The starting design is a nanobody that sits against a helix and a neighbouring strand of its target, a KaiB domain-containing protein. Every structure and outcome here is computed, and none comes from a binding measurement.

Target sequence: MSKYLLKLYVTGQSPRSHRAIANLKRICESTALPDYTIEIIDVLERPQVAELERILATPTLIKELPQPIRRIIGDLSDVEQVLLGLDLKPLDDSQSPSG

Starting nanobody: EVQLVESGGGLVQAGGSLRLSCAASGFTVSDYDMGWYRQAPGKQRVVVASILKGGWKIYSNSVKGRFTISRDNAKNTVYLQMNSLKPEDTAVYYCAKEVPDPDSPSPNDLNYWGQGTQVTVSS

The two are predicted to dock like this:
Amino acid sequence: MSKYLLKLYVTGQSPRSHRAIANLKRICESTALPDYTIEIIDVLERPQVAELERILATPTLIKELPQPIRRIIGDLSDVEQVLLGLDLKPLDDSQSPSG
Amino acid sequence: EVQLVESGGGLVQAGGSLRLSCAASGFTVSDYDMGWYRQAPGKQRVVVASILKGGWKIYSNSVKGRFTISRDNAKNTVYLQMNSLKPEDTAVYYCAKEVPDPDSPSPNDLNYWGQGTQVTVSS
């Protein structure tokens, strides 16, 4: 019944921004949890949102729900460290999917 | 072969709605991340929404609350419901089969793309 809310802050359409988005997708696919809502915020388009959230570096990933709020700075390249930092479980011990 | 055919674009007044469809062949859409991207004149192609193979949905902040990505696995089709359209939404919209590669410096370069459908929102 828990709903997860993730927000990824990036700066522009740079290769680093695209890498962070790709890594976020990989991380989401490596968990067993259903029903995440993910928002991508480009700080060049929404600087007031980034300032209100105190985003000092990009990329930054924030898990706002469920509590507690967790933040990861960087391009999310280390999936296990990101899952640990967000208090999430990887799928590496799950059943064999059909395909 | 992989084919993506977008439809549903057109001219609409601000505040209106459109539903874009992306009929896929050559693969099963539920086995891949799928996305909608758009490109306005003189700008880069940017992500609008993605639906991951696990069912997760990702939205650009600029469309959150107005656009909804979905898929119909029986029809092998991905949709983008676009509500409360603004002139800023004017662009060519592209469907993509996403091919994530963590070692690629330009991950979007590996996507398979449709030909696009024009959306024009007048004031």

Numbering is sequential along each chain, not by an antibody scheme. The binder's Lys57 and Tyr59, in CDR2, and framework Asn61 form backbone hydrogen bonds with the target strand at Ile38 and Ile40. On the helix, target Lys25 meets the binder's Ser50, Leu52, Ile58 and Glu98, while CDR3 prolines rest on target His18 and Arg26.

## Design 1: Gly54 and Ser104

Arginine in place of Gly54, with tyrosine in place of Ser104, is predicted to stabilize the complex. Neither original residue holds a steady contact. Arg54 now hydrogen-bonds to the backbone of target Thr31 and lies against target Leu91, while Tyr104 stays unengaged. Arginine's reach is the likelier explanation, though the mutations are not tested separately. Both enter the current lead.

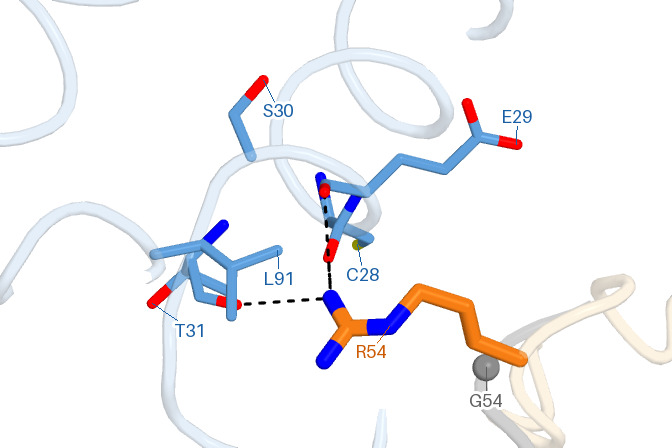
Arginine (orange) in place of Gly54 (gray), with target residues including Thr31 and Leu91 in blue. In every panel, a dashed line is a polar contact in that particular model; only those that persist from model to model count as bonds in the text.

## Design 2: Trp56

Aspartate in place of Trp56 is predicted to destabilize the complex greatly. The tryptophan covers target Cys28, Thr31, Leu33 and Tyr36, whereas the variant cannot be placed reliably. A negative charge may be costly on this partly nonpolar patch. The lead is unchanged.

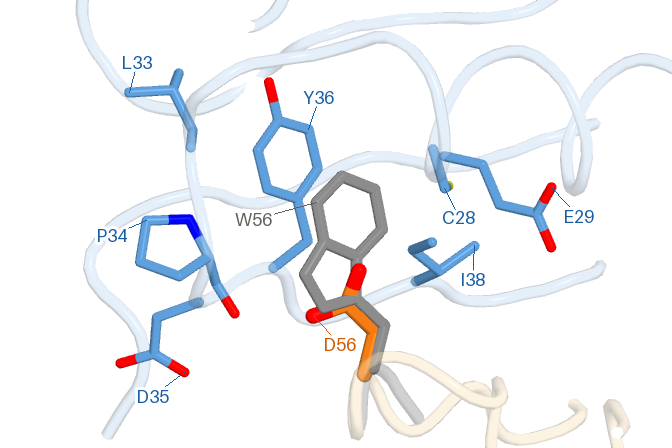
Aspartate in place of Trp56, laid onto the earlier pose near target Cys28 and Tyr36.

## Design 3: Ser106

Histidine in place of Ser106 leaves predicted stability about the same. Serine only grazes target His18, and histidine finds no lasting partner, so little is traded. The lead keeps serine.

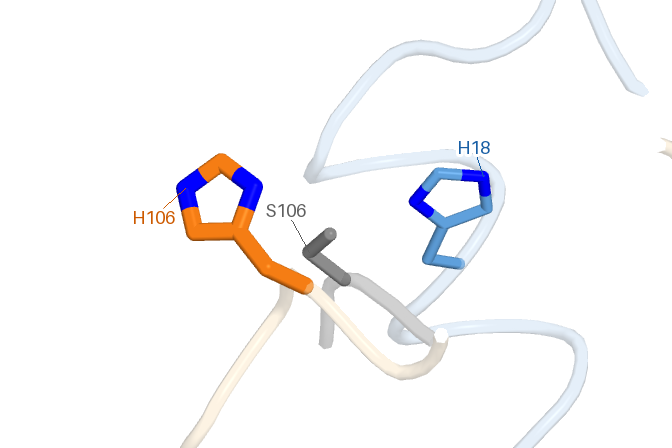
Histidine in place of Ser106, beside target His18.

## Design 4: Pro107

With lysine in place of Pro107, the modelled complex is destabilized. Proline rests on target His18; lysine instead meets target Ala22 and brings its charge near target Lys25. Repulsion and looser CDR3 packing are plausible causes, and proline stays.

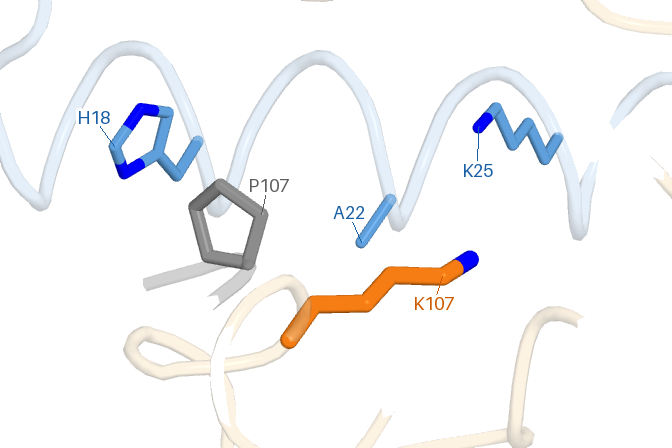
Lysine in place of Pro107, with target His18, Ala22 and Lys25.

## Design 5: Asp101

Leucine in place of Asp101 is predicted to destabilize the complex and is set aside. Aspartate merely brushes target Ala22, and leucine holds no contact. The effect may be indirect, through loop shape, since the binder's adjacent Pro100 loses its packing against target Ala22 and Lys25.

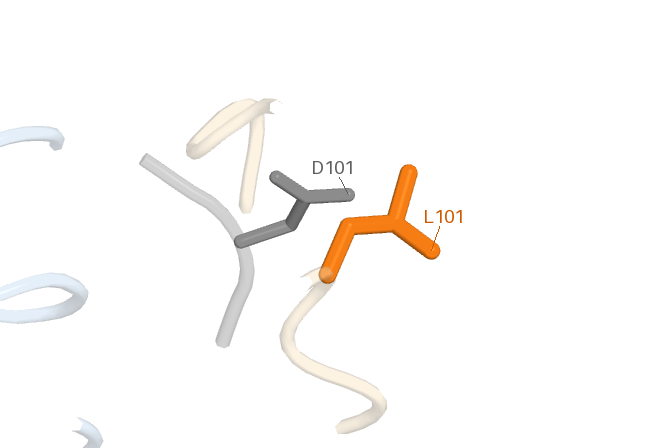
Leucine in place of Asp101, with the old binder laid onto the new pose and no target residue near enough to draw.

## Design 6: Pro100 and Pro107

Alanine in place of Pro100 and threonine in place of Pro107 together destabilize the computed complex. Pro100 lies against target Ala22 and Lys25, and Pro107 against target His18. Neither replacement keeps those contacts, and the binder's Ser50 loses its hydrogen bond to target Lys25. Either mutation could be responsible, and neither is kept.

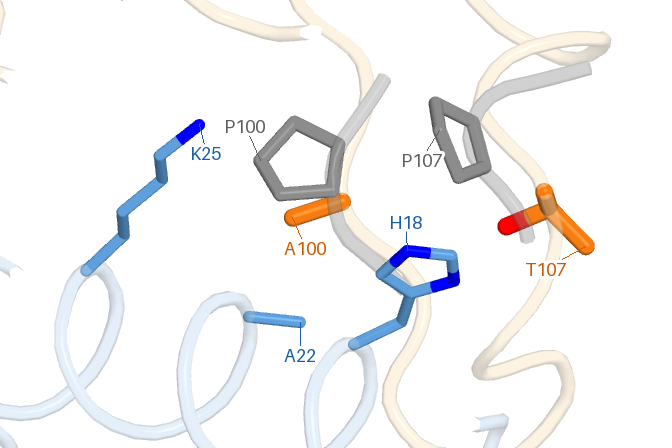
Alanine in place of Pro100 and threonine in place of Pro107, with target His18, Ala22 and Lys25.

## Design 7: Leu52 and Asp101

Arginine in place of Leu52, with phenylalanine in place of Asp101, is predicted to destabilize the complex severely. Leu52 contacts target Lys25 and Cys28, so arginine might crowd a like charge, and losing Asp101 is already unfavorable in design 5. No dependable pose emerges to check either idea, and the lead stands.

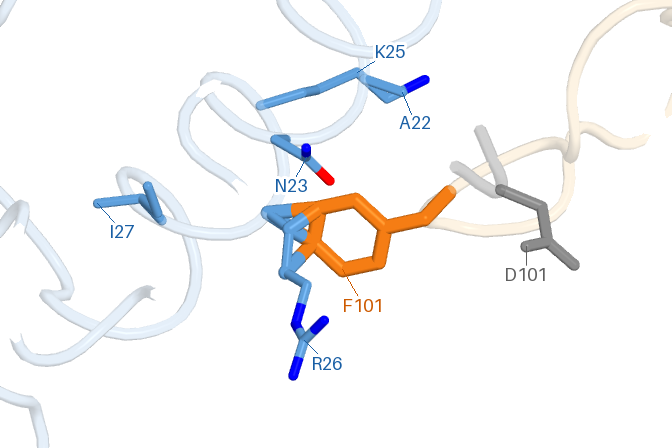
Phenylalanine in place of Asp101, with target Ala22, Lys25 and Arg26.

## Design 8: Ile58

Phenylalanine in place of Ile58 is predicted to stabilize the complex. The ring keeps isoleucine's contacts with target Lys25, Ile38 and Ile40 and also reaches Leu24 and Cys28. It appears to fill the nonpolar space between helix and strand more completely. This design becomes the current lead.

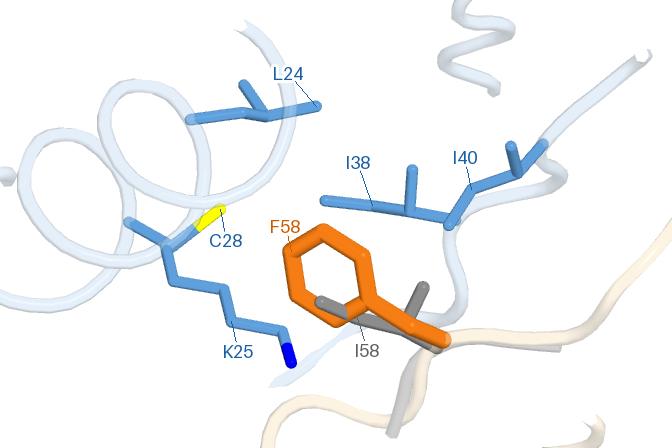
Phenylalanine in place of Ile58, among target Leu24, Lys25, Cys28, Ile38 and Ile40.

## Design 9: Leu52 and Pro102

Aspartate in place of Leu52 and asparagine in place of Pro102 sharply destabilize the modelled complex. In the lead, Leu52 touches target Lys25 and Glu29, and Pro102 touches target Asn23 and Arg26. Glu29 might repel the aspartate, but the variant's placement is uncertain and either mutation could matter. Both are dropped.

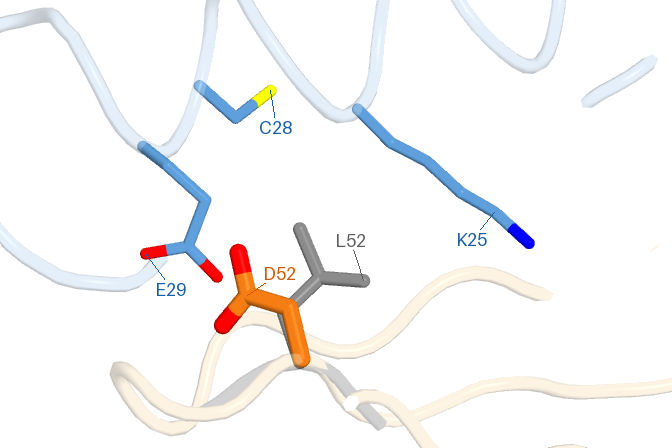
Aspartate in place of Leu52, laid onto the earlier pose near target Lys25, Cys28 and Glu29.

## Design 10: Pro105

Arginine in place of Pro105 is expected to destabilize the complex. Proline sits against target His18 and Arg19, whereas arginine finds no steady partner, and the binder's Pro100 and Pro102 also lose contacts. A flexible cation probably suits this basic stretch less well than a compact ring. Proline remains.

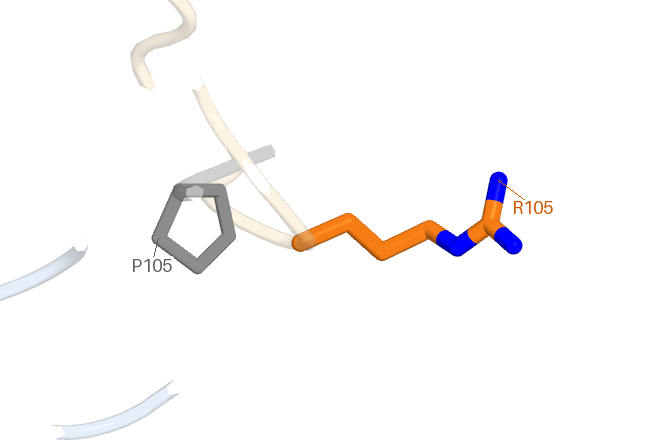
Arginine in place of Pro105, with the old binder laid onto the new pose and no target residue within drawing range.

## Design 11: Lys57 and Glu98

For leucine in place of Lys57 with tyrosine in place of Glu98, the prediction is a strongly destabilized complex. Lys57 bonds to target Tyr36 and Ile38 through its backbone, which leucine could in principle still do. Tyrosine, however, cannot reproduce Glu98's salt bridge to target Lys25. That loss is the natural suspect, although the variant has no trustworthy pose and neither mutation is isolated. The lead holds.

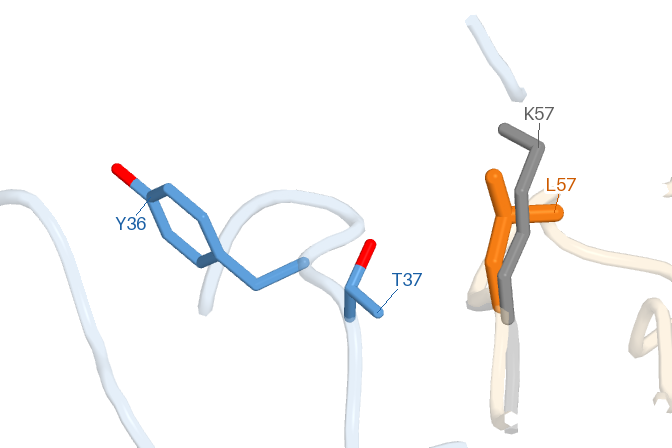
Leucine in place of Lys57, laid onto the earlier pose beside target Tyr36 and Thr37.

## Design 12: Arg54 and Phe58

Asparagine in place of Arg54, with isoleucine in place of Phe58, is predicted to destabilize the complex. In the current lead, arginine hydrogen-bonds to the target backbone at Cys28, Glu29 and Thr31; the shorter asparagine hardly reaches it. Isoleucine gives up target Leu24 and Cys28, reversing design 8. Both losses may contribute, and neither mutation carries forward.

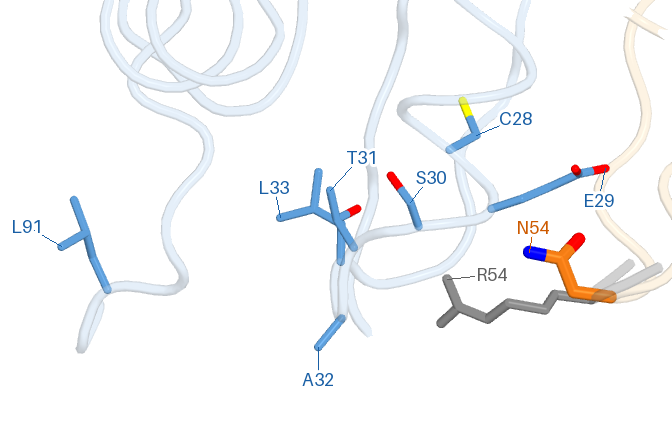
Asparagine in place of Arg54, with target Cys28, Glu29 and Thr31.

## Design 13: Trp56 and Phe58

Leucine in place of Trp56 and tryptophan in place of Phe58 greatly destabilize the computed complex. The original rings both contact target Cys28 and Ile38, among others, while the variant settles into no convincing pose. Tryptophan may be too large at 58, or leucine poorly suited to 56. The pair is discarded.

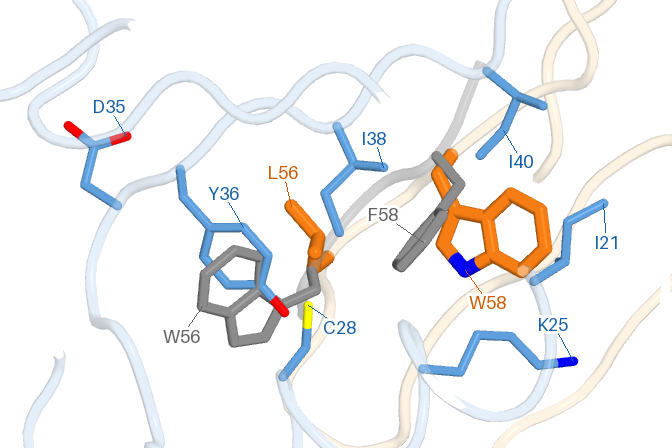
Leucine in place of Trp56 and tryptophan in place of Phe58, with target Cys28, Tyr36, Ile38 and Ile40.

## Design 14: Asp33

Glutamate in place of Asp33 is predicted to destabilize the complex, so aspartate stays. Either acid sits near the like charge of target Glu29. Elsewhere, the binder's Arg54 loses its hydrogen bond to that residue's backbone and CDR3 packing thins, but the local contacts do not show why.

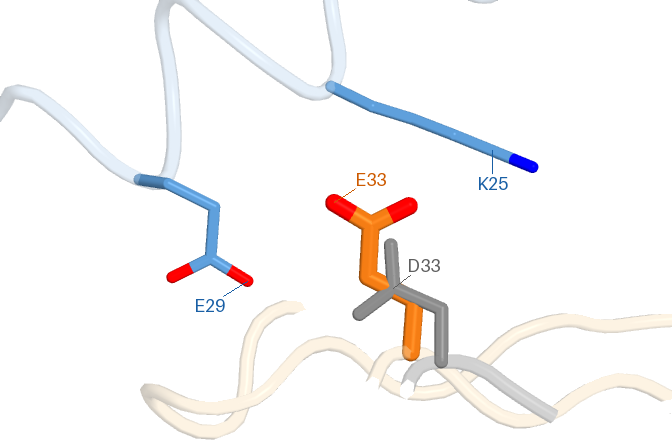
Glutamate in place of Asp33, with target Lys25 and Glu29.

## Design 15: Pro100 and Pro102

With tryptophan in place of Pro100 and tyrosine in place of Pro102, the modelled complex is destabilized. Between them, the prolines cover target Ala22, Asn23, Lys25 and Arg26; the aromatics reach only Arg26. The binder's Pro105 also leaves target His18 and Arg19, suggesting that the added bulk displaces the loop. The lead is retained.

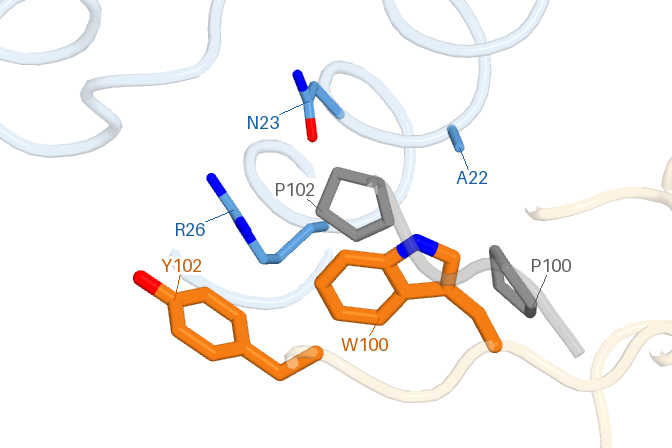
Tryptophan in place of Pro100 and tyrosine in place of Pro102, with the old binder laid onto the new pose near target Ala22, Asn23 and Arg26.

## Design 16: Trp56 and Pro100

Serine in place of Trp56, with serine in place of Pro100, is predicted to stabilize the complex. Ser56 gives up most of tryptophan's broad packing and its bond to target Cys28, but hydrogen-bonds to the target backbone at Pro34 and Tyr36, and the binder's Arg54 now rests on Pro34. Ser100 only skims proline's former partners, target Ala22 and Lys25. The new polar fit may outweigh the lost packing, though neither mutation can be credited alone. Both join the current lead.

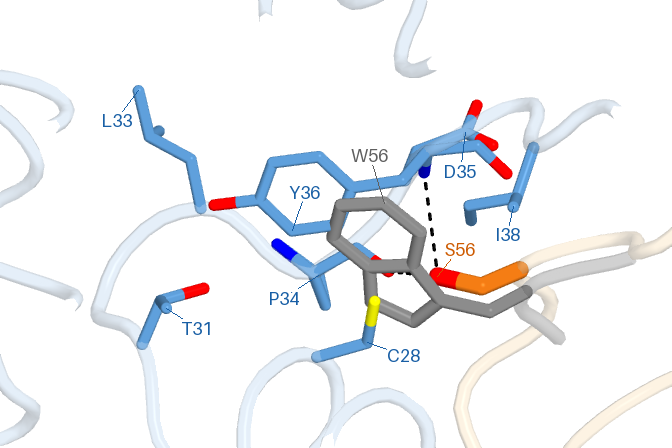
Serine in place of Trp56, with target Cys28, Pro34 and Tyr36.

## Design 17: Ser50 and Phe58

Glycine in place of Ser50 and methionine in place of Phe58 are together expected to destabilize the complex. Glycine lacks serine's hydrogen bond to target Lys25, and methionine misses target Leu24 and Cys28, as isoleucine does. Either loss could explain the result, and neither mutation is adopted.

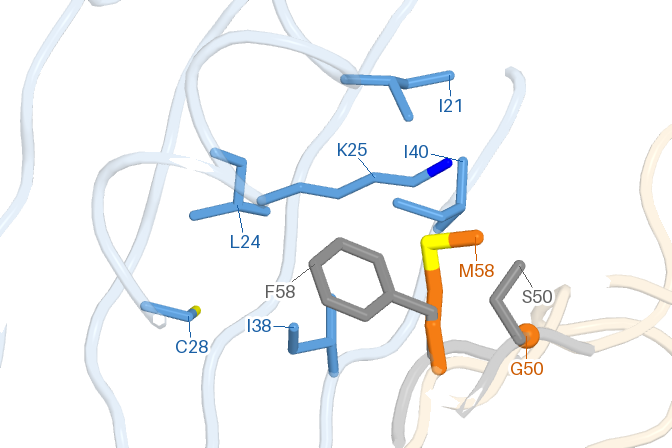
Glycine in place of Ser50 and methionine in place of Phe58, with target Leu24, Lys25, Cys28 and Ile38.

## What this target wants

Design 16 is the best overall, carrying Arg54, Ser56, Phe58, Ser100 and Tyr104. Its complex is predicted to be far more stable than the starting one, with a confidently modelled interface.

Final nanobody: EVQLVESGGGLVQAGGSLRLSCAASGFTVSDYDMGWYRQAPGKQRVVVASILKRGSKFYSNSVKGRFTISRDNAKNTVYLQMNSLKPEDTAVYYCAKEVSDPDYPSPNDLNYWGQGTQVTVSS

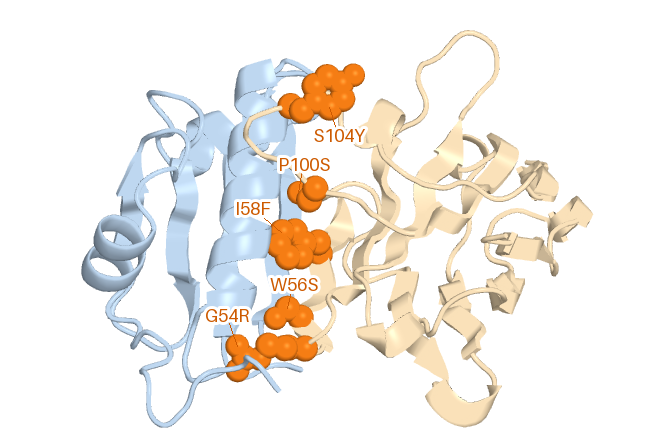
The final complex, with the target pale blue, the binder pale orange and side chains that differ from the start as orange spheres.

The predictions favor a binder that pairs its backbone at 57, 59 and 61 with the target strand and sets Phe58 between that strand and the helix, where isoleucine and methionine cover less. They favor hydrogen-bond donors facing the target backbone from Glu29 to Tyr36: a long arginine at binder position 54 and a small serine at 56, each gained alongside another mutation. Around target Lys25, the favored designs keep a hydroxyl at binder position 50, a nonpolar leucine at 52 and an acid at 98.

In CDR3, the predictions favor keeping Asp101 and compact prolines at 105 and 107, and probably at 102, while position 100 can accept serine. They disfavor aspartate at 56, a longer acid at 33 and positive charge at 105 or 107. Charge at 52, tryptophan at 58 and aromatics at 100 and 102 also look worth avoiding, although that evidence comes only from paired mutations.